The target is a Gfo/Idh/MocA family protein from Aeromonas.

Target sequence: MQQRSSDQPLRWGIAGAGAIARRFCQDVNGHASDSRVVAIAARDQARAQDFADEQGLPHAHGSYQALAESPEVEAVYVAVIHPEHAALIELMLLAGKHVLVEKPAVTRVVDWDRLV

Starting nanobody, numbered sequentially along the chain: EVQLVESGGGLVQAGGFLRLSCELRGSISSTDAIAWFRQAPGKEREFVAGMRSSPHYAEFVKGRFTISRDNAKSTVYLQMSSLKPEDTAIYFCARLELREGLLLRLIPSYWGRGTQVTVSS

In silico complex, binder last:
């Protein structure tokens, strides 16, 4: 169970090392805000590390499980393609993370009964 | 009303095993997320394991404990093995509730009364 001070920037991790993830990093880390991206996960350590090097992130994980277990991460942006979407949301929620899914105007509804 | 009833705690030697049960009663769905927490004296409650459709474990117990669910019996189990004195605690089961907003979060909404696990050296 993680504790968080509201005075410090929310620490984000990203699940999925693609174009959507790059845009999210640029949007969040591009200004002084109450959030920063600190971690990236992909299915492959080398892919995650390449993304982290490119975006200047301190942490790269070769699995989504490792991201879920990271004490550096308070919130997760799920940036993977639809087939893995529900399983990753459940994983991150059970790991105690705040989870961001697709923007409300497009795919905002997450029905708990349908995550299985 | 929601009711969670833990059982299976007790005294066991280090290296031993126990099986905890959490019986789910009342208005609680078989699809609810259920988790085990523990609280050692003088410490805050900490997550041990949880599941809805798939299990998730805290790093400190991974490989030694297994969470499982029997929907026909409305029961969630925690199979504990290779127990250490550091595992001594009151173990609680809880229903986790999905909180929706801009961000999603699971938070405990209902707790059982707990069952004592004591591991002797």
């Amino acid at each position: 169970m993680q504790q968080r001070s509201s005075d410090q920037p929310l620490r984000w991790g990203i699940a999925g090392a693609g174009a959507i993830a790059r845009r999210f990093c640029q949007d969040v880390n591009g200004h002084a805000s109450d959030s920063r991206v600190v971690a990236i996960a992909a299915r492959d350590q080398a892919r995650a590390q390449d993304f982290a090097d490119e975006q200047g992130l301190p942490h790269a994980h070769g699995s989504y499980q490792a991201l879920a277990e990271s004490p550096e991460v308070e919130a997760v942006y799920v940036a993977v393609i639809h087939p893995e979407h529900a399983a990753l949301i459940e994983l991150m929620l059970l790991a105690g993370k705040h989870v961001l899914v697709e923007k409300p105007a497009v795919t905002r509804v997450v029905d708990w009964d349908r995550l299985v | 009303e929601v009711q969670l009833v833990e059982s299976g705690g007790g005294l066991v030697q280090a290296g031993g095993f126990l099986r905890l049960s959490c019986e789910l009663r009342g208005s609680i769905s078989s699809t609810d997320a259920i988790a085990w927490f523990r609280q050692a004296p003088g410490k805050e409650r900490e997550f041990v394991a949880g599941m809805r459709s798939s299990p998730h474990y805290a790093e400190f117990v991974k490989g030694r404990f297994t969470i499982s669910r029997d929907n026909a019996k409305s029961t969630v189990y925690l199979q504990m093995s290779s127990l250490k004195p550091e595992d001594t605690a009151i173990y609680f089961c809880a229903r986790l509730e999905l909180r929706e907003g801009l961000l999603l979060r699971l938070i405990p909404s209902y707790w059982g009364r707990g069952t004592q696990v004591t591991v002797s050296s």

All structures and outcomes here are computed predictions, and none has been tested in the lab.

## Design 1: Positions 52, 104 and 106

What happens with R to G at position 52 in CDR2, plus L to Y at 104 and L to G at 106 in CDR3?

Result: Affinity is expected to fall sharply. In the starting design, the binder's R52 lies against target E90 and W112, its L104 forms a backbone hydrogen bond with target V99, and its L106 rests on target L93, L94 and W112. The variant has no reliable pose. The glycines plausibly remove too much packing, though no substitution is isolated.

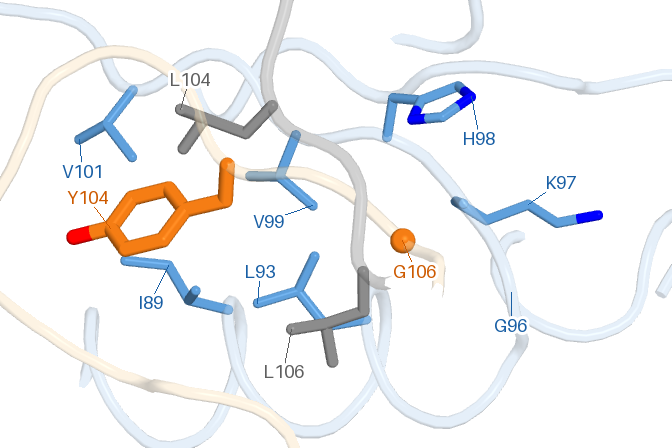
L to Y at 104 and L to G at 106 near target L93, H98 and V99, with old side chains gray, new ones orange and target residues blue. Here and below, any dashes link polar atoms that lie close in one sampled model; the text follows the consensus of the predictions, so the two can differ.

## Design 2: Positions 53, 96 and 102

How does the starting design respond to S to Y at position 53 and L to M at both 96 and 102?

Result: A large reduction in affinity is expected. The binder's S53 in CDR2 hydrogen bonds to target E90, while the two CDR3 leucines only graze the target. Tyrosine may be too bulky to replace the serine, but no dependable pose emerges to show this.

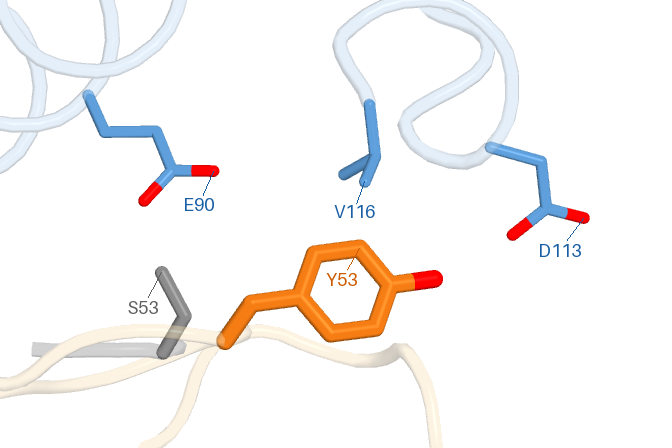
S to Y at 53 beside target E90, D113 and V116.

## Design 3: Positions 32, 100 and 108

What about D to Y at position 32 in CDR1, with E to D at 100 and P to I at 108 in CDR3?

Result: These are expected to reduce affinity greatly. The binder's D32 has no steady contact, and its E100 and P108 merely brush target V110 and M1. Such faint contacts do not explain why the variant cannot be placed with confidence.

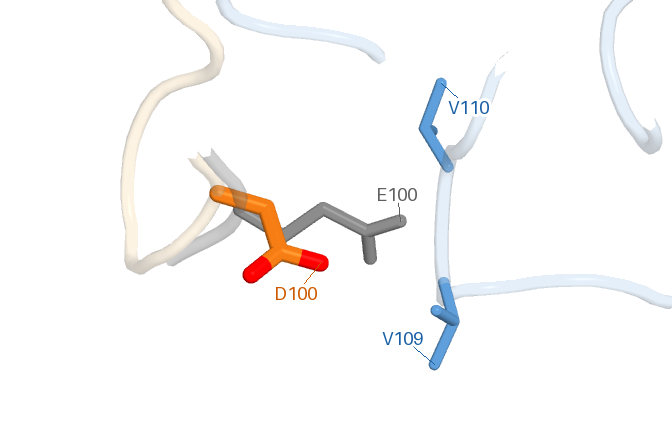
E to D at 100 near target V109 and V110.

## Design 4: Positions 53, 59 and 106

What follows from S to K at position 53, E to S at 59 and L to R at 106?

Result: Predicted affinity drops steeply. Replacing the binder's E59 in CDR2 removes a like charge near target E69, which could help. However, the design also replaces a serine bonded to target E90 and puts a charge where leucine met hydrophobic target L93 and L94. Its pose is unresolved.

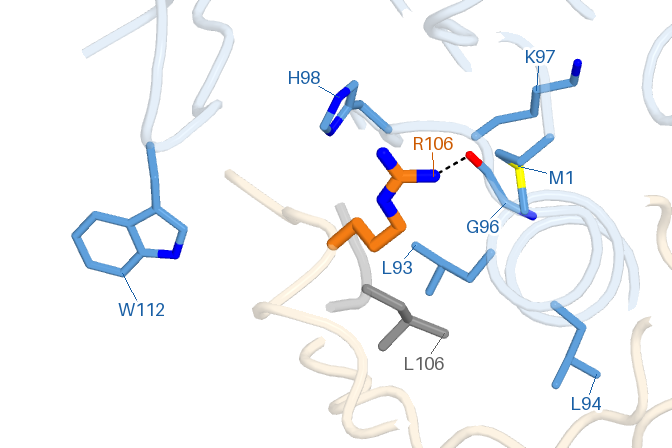
L to R at 106 near target L93, L94 and W112.

## Design 5: Positions 33 and 104

What do A to I at position 33 and L to D at 104 do?

Result: The pair is expected to reduce affinity severely. The binder's A33 in CDR1 sits against target W112, and its L104 touches target V101 and V110. Isoleucine could crowd the first site, and aspartate could be costly to bury at the second. Without a trustworthy pose, both ideas are inferences, and the starting design remains the best so far.

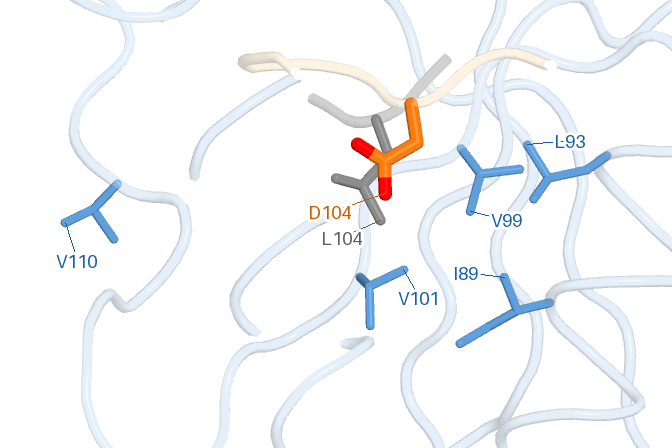
L to D at 104 near target V99, V101 and V110.

## Design 6: Position 56

What is the effect of H to Y at position 56 in CDR2?

Result: This substitution is expected to enhance affinity. Histidine touches target L94 and A95. Tyrosine keeps both and reaches E69 and L91, so the larger ring appears to cover this helical surface better. Nearby, the binder's R52 gains a salt bridge to target E90, and the backbone of its S54 hydrogen bonds to the same glutamate. This becomes the best design so far.

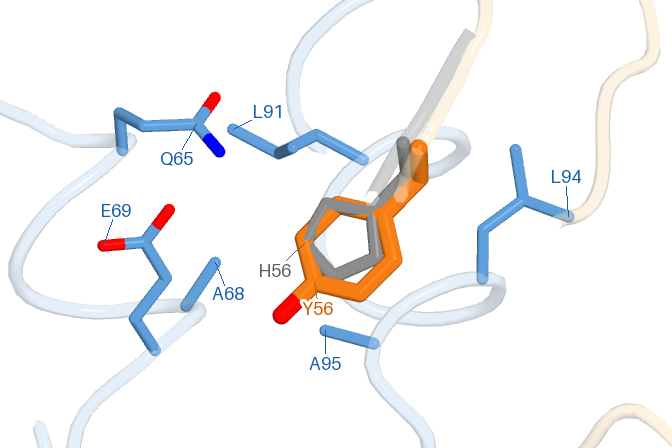
H to Y at 56 among target E69, L91, L94 and A95.

## Design 7: Positions 54, 55 and 106

With Y56 in place, what comes of S to L at position 54, P to T at 55 and L to Y at 106?

Result: Together they are expected to enhance affinity. The binder's L54 keeps the backbone bond to target E90 and adds packing against E90 and L91. Position 55 has no lasting contact before or after, and the binder's Y106 holds target L93 and L94 but gives up W112.

The binder's R52 also leaves W112, its L98 leaves target V110, and its S53 loses a hydrogen bond to E90. The new leucine packing may outweigh these losses, but credit cannot be assigned. All three substitutions carry forward.

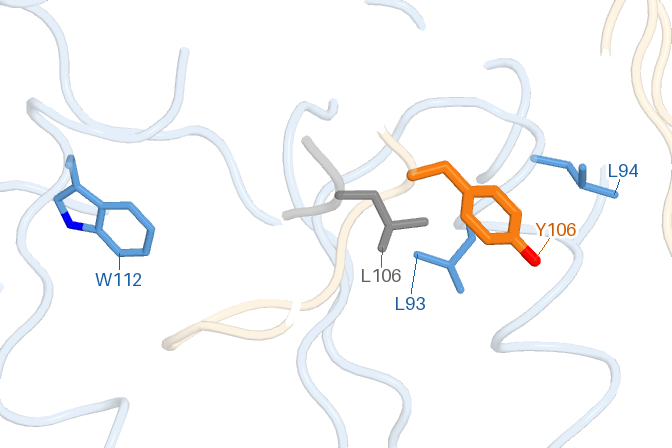
L to Y at 106 beside target L93, L94 and W112.

## Design 8: Positions 56 and 100

How does design 7 fare with Y to F at position 56 and E to R at 100?

Result: Predicted affinity rises. In design 7, the binder's Y56 hydrogen bonds to the backbone of target A68. Phenylalanine packs against A68 instead and retains E69, L91, L94 and A95, suggesting that the ring matters more than the hydroxyl. The binder's L54 also reaches target A87.

Position 100 makes no steady contact with either side chain, though its charge reversal could still contribute. This is now the best design so far.

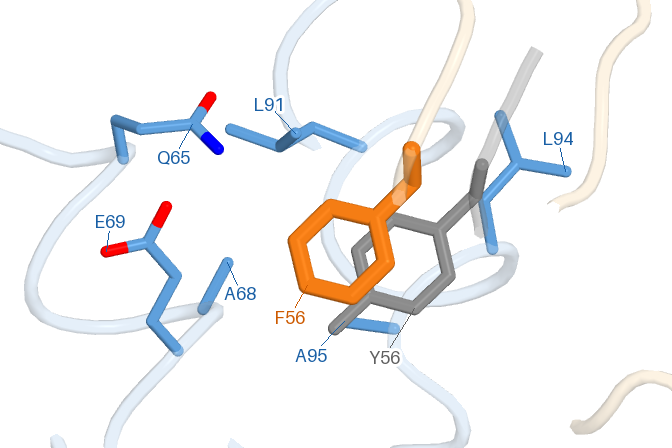
Y to F at 56 among target A68, E69, L91, L94 and A95.

## Design 9: Positions 52 and 56

What happens to design 8 with R to E at position 52 and F to L at 56?

Result: This combination is expected to reduce affinity. The salt bridge from binder position 52 to target E90 becomes a meeting of two negative charges. Leucine at 56 retains target L94 and A95 but loses A68, E69 and L91. The binder's K62 gains a salt bridge to target E69, while its R105 loses a hydrogen bond to target H98. Both repulsion and reduced coverage probably count.

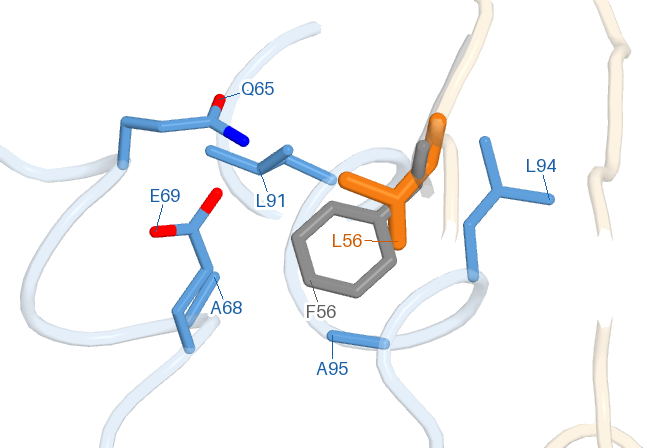
F to L at 56 near target A68, E69, L91, L94 and A95.

## Design 10: Positions 54 and 104

What about L to H at position 54 with L to S at 104?

Result: Affinity is expected to be much lower than for design 8. Histidine adds a hydrogen bond to target E90 but loses L91. Serine keeps the backbone bond to target V99, and the binder's R105 loses its bond to target H98. Both substitutions replace a hydrophobic side chain with a polar one, but these modest contact changes only partly explain so large a drop.

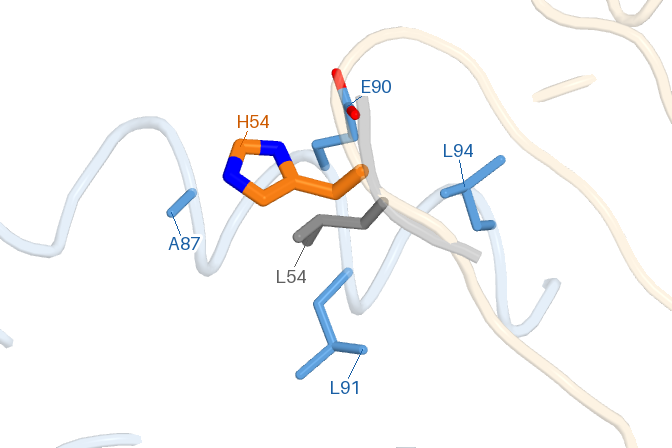
L to H at 54 beside target A87, E90 and L91.

## Design 11: Positions 56, 104 and 106

What follows from F to L at position 56, L to W at 104 and Y to E at 106?

Result: A heavy loss of affinity is predicted, and no convincing pose is found. Leucine at binder position 56 already covered less surface in design 9. Here it comes with extra bulk beside target V99 and a charge facing target L93 and L94, either of which could disrupt the fit.

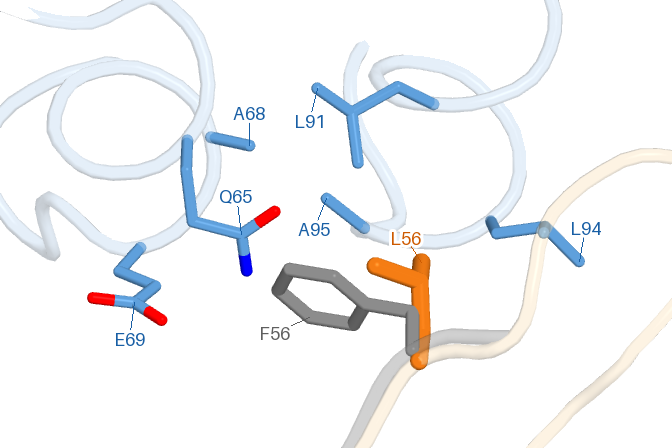
F to L at 56, laid onto the earlier design's pose, near target E69, L91, L94 and A95.

## Design 12: Positions 102 and 103

What do L to Y at position 102 and L to K at 103 do in CDR3?

Result: They are expected to reduce affinity substantially. In design 8, the binder's L102 touches target L100, P104 and L115, and tyrosine keeps only L100. The binder's L103 meets target W12, H98, L100 and L115, and lysine keeps only W12 and H98. The bond from binder R105 to target H98 also disappears. This largely hydrophobic patch seems better matched by the leucines.

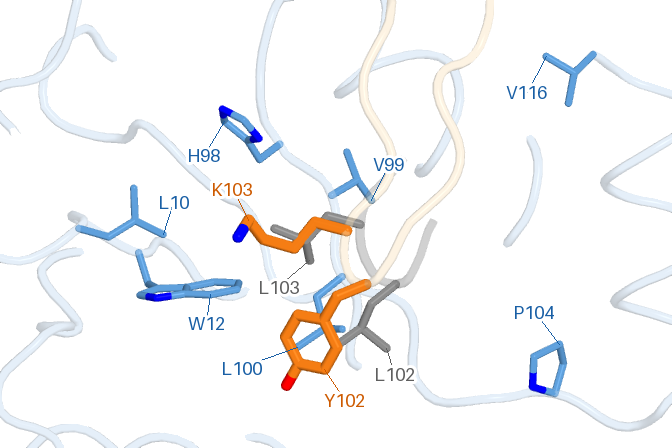
L to Y at 102 and L to K at 103 near target W12, H98, L100 and P104.

## Design 13: Position 103

What does L to G at position 103 do on its own?

Result: It is expected to reduce affinity. Glycine loses the leucine's packing and just skims target V99. The pose shifts, breaking the backbone bonds from binder S53 and L54 to target E90 and parting binder L102 from target L115. New contacts, including a salt bridge from binder R100 to target D113, apparently do not compensate. The binder's L103 seems to steady the wider interface.

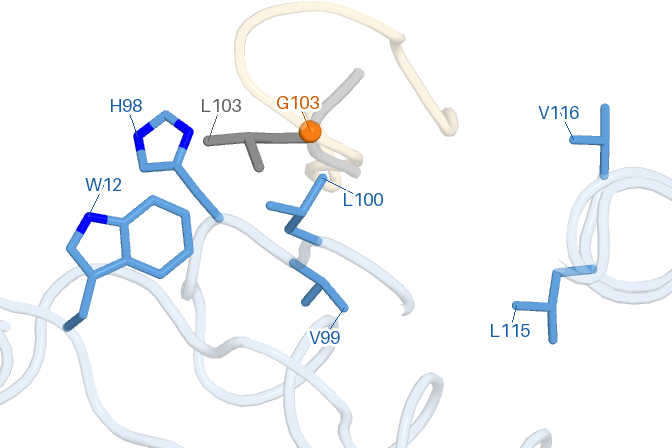
L to G at 103 near target W12, H98, V99, L100 and L115.

## Design 14: Positions 56 and 106

What happens when F to H at position 56 and Y to L at 106 restore two starting residues?

Result: Predicted affinity falls relative to design 8. Histidine again reaches only target L94 and A95. Leucine regains target W112, but the pose moves and the binder's L102 and L103 both lose target L115. This fits the advantage of a larger ring at 56 in design 6, although the two reversions cannot be separated.

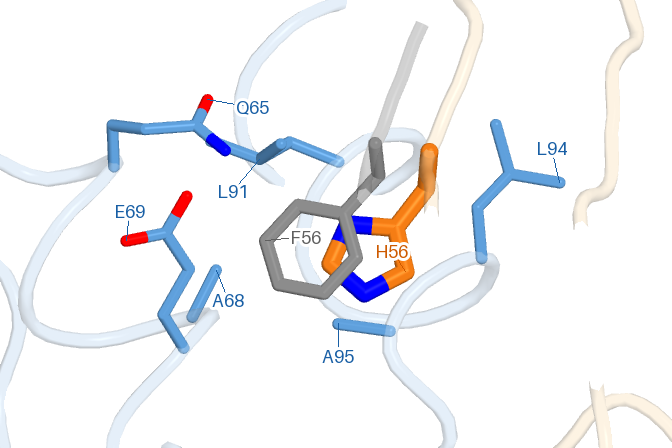
F to H at 56 near target A68, E69, L91, L94 and A95.

## Design 15: Positions 50 and 103

How does design 8 respond to G to L at position 50 in CDR2 and L to W at 103?

Result: Affinity is expected to drop markedly. The binder's G50 lightly touches target L94, and its L103 already fits against target W12, H98, L100 and L115. Both substitutions add bulk, so crowding is plausible, but the pose is too uncertain to confirm it.

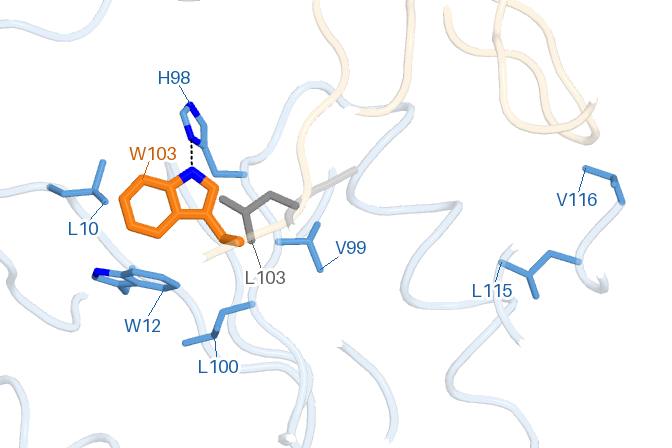
L to W at 103 near target W12, H98, L100 and L115.

## Design 16: Position 96

What is the effect of L to Y at position 96 in CDR3?

Result: This single substitution is expected to reduce affinity greatly, and it leaves no reliable pose. The binder's L96 makes only glancing contact with target L94, which does not explain the loss. Tyrosine may disturb the base of CDR3.

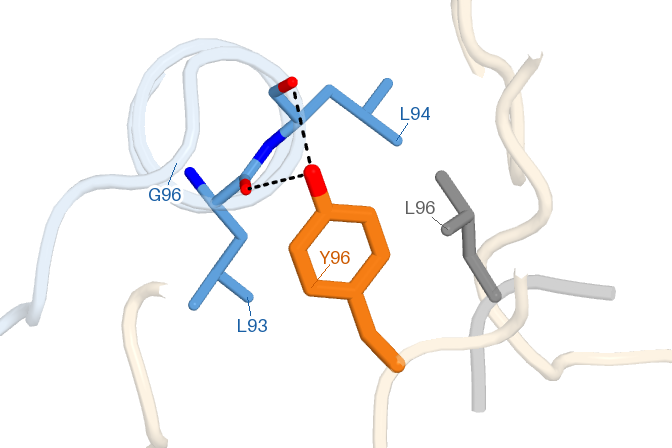
L to Y at 96 near target L93, L94 and G96.

## What this target wants

Design 8 is the best overall, with a confidently modelled interface and much higher predicted affinity than the start. It carries S to L at position 54, P to T at 55, H to F at 56, E to R at 100 and L to Y at 106.

Final sequence: EVQLVESGGGLVQAGGFLRLSCELRGSISSTDAIAWFRQAPGKEREFVAGMRSLTFYAEFVKGRFTISRDNAKSTVYLQMSSLKPEDTAIYFCARLELRRGLLLRYIPSYWGRGTQVTVSS

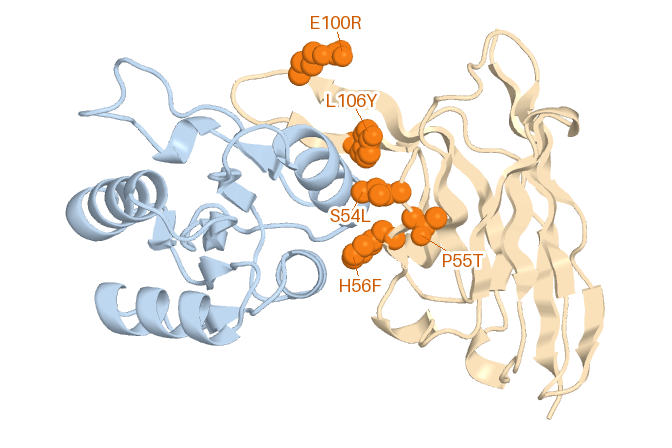
The final complex, with the target pale blue, the binder pale orange and side chains that differ from the start as orange spheres.

In CDR2, the predictions favor a large aromatic ring at 56, covering the target's helices at A68, E69, L91, L94 and A95. They also favor designs that surround target E90 with a positive charge at 52, backbone hydrogen bonds from 53 and 54, and a leucine at 54 that reaches target A87 and L91.

In CDR3, they favor leucines at 102 and especially 103, against the target's strands and L115. The binder's L104 bonds to the backbone of target V99, its R105 bonds to target H98, and its Y106 covers target L93 and L94.

The predictions argue most directly against glycine at binder position 103 and tyrosine at 96. Evidence from combined substitutions also discourages a negative charge at 52, a smaller side chain at 56, charges at 103 or 106, extra bulk at 53 or 103, and replacing the leucine at 104.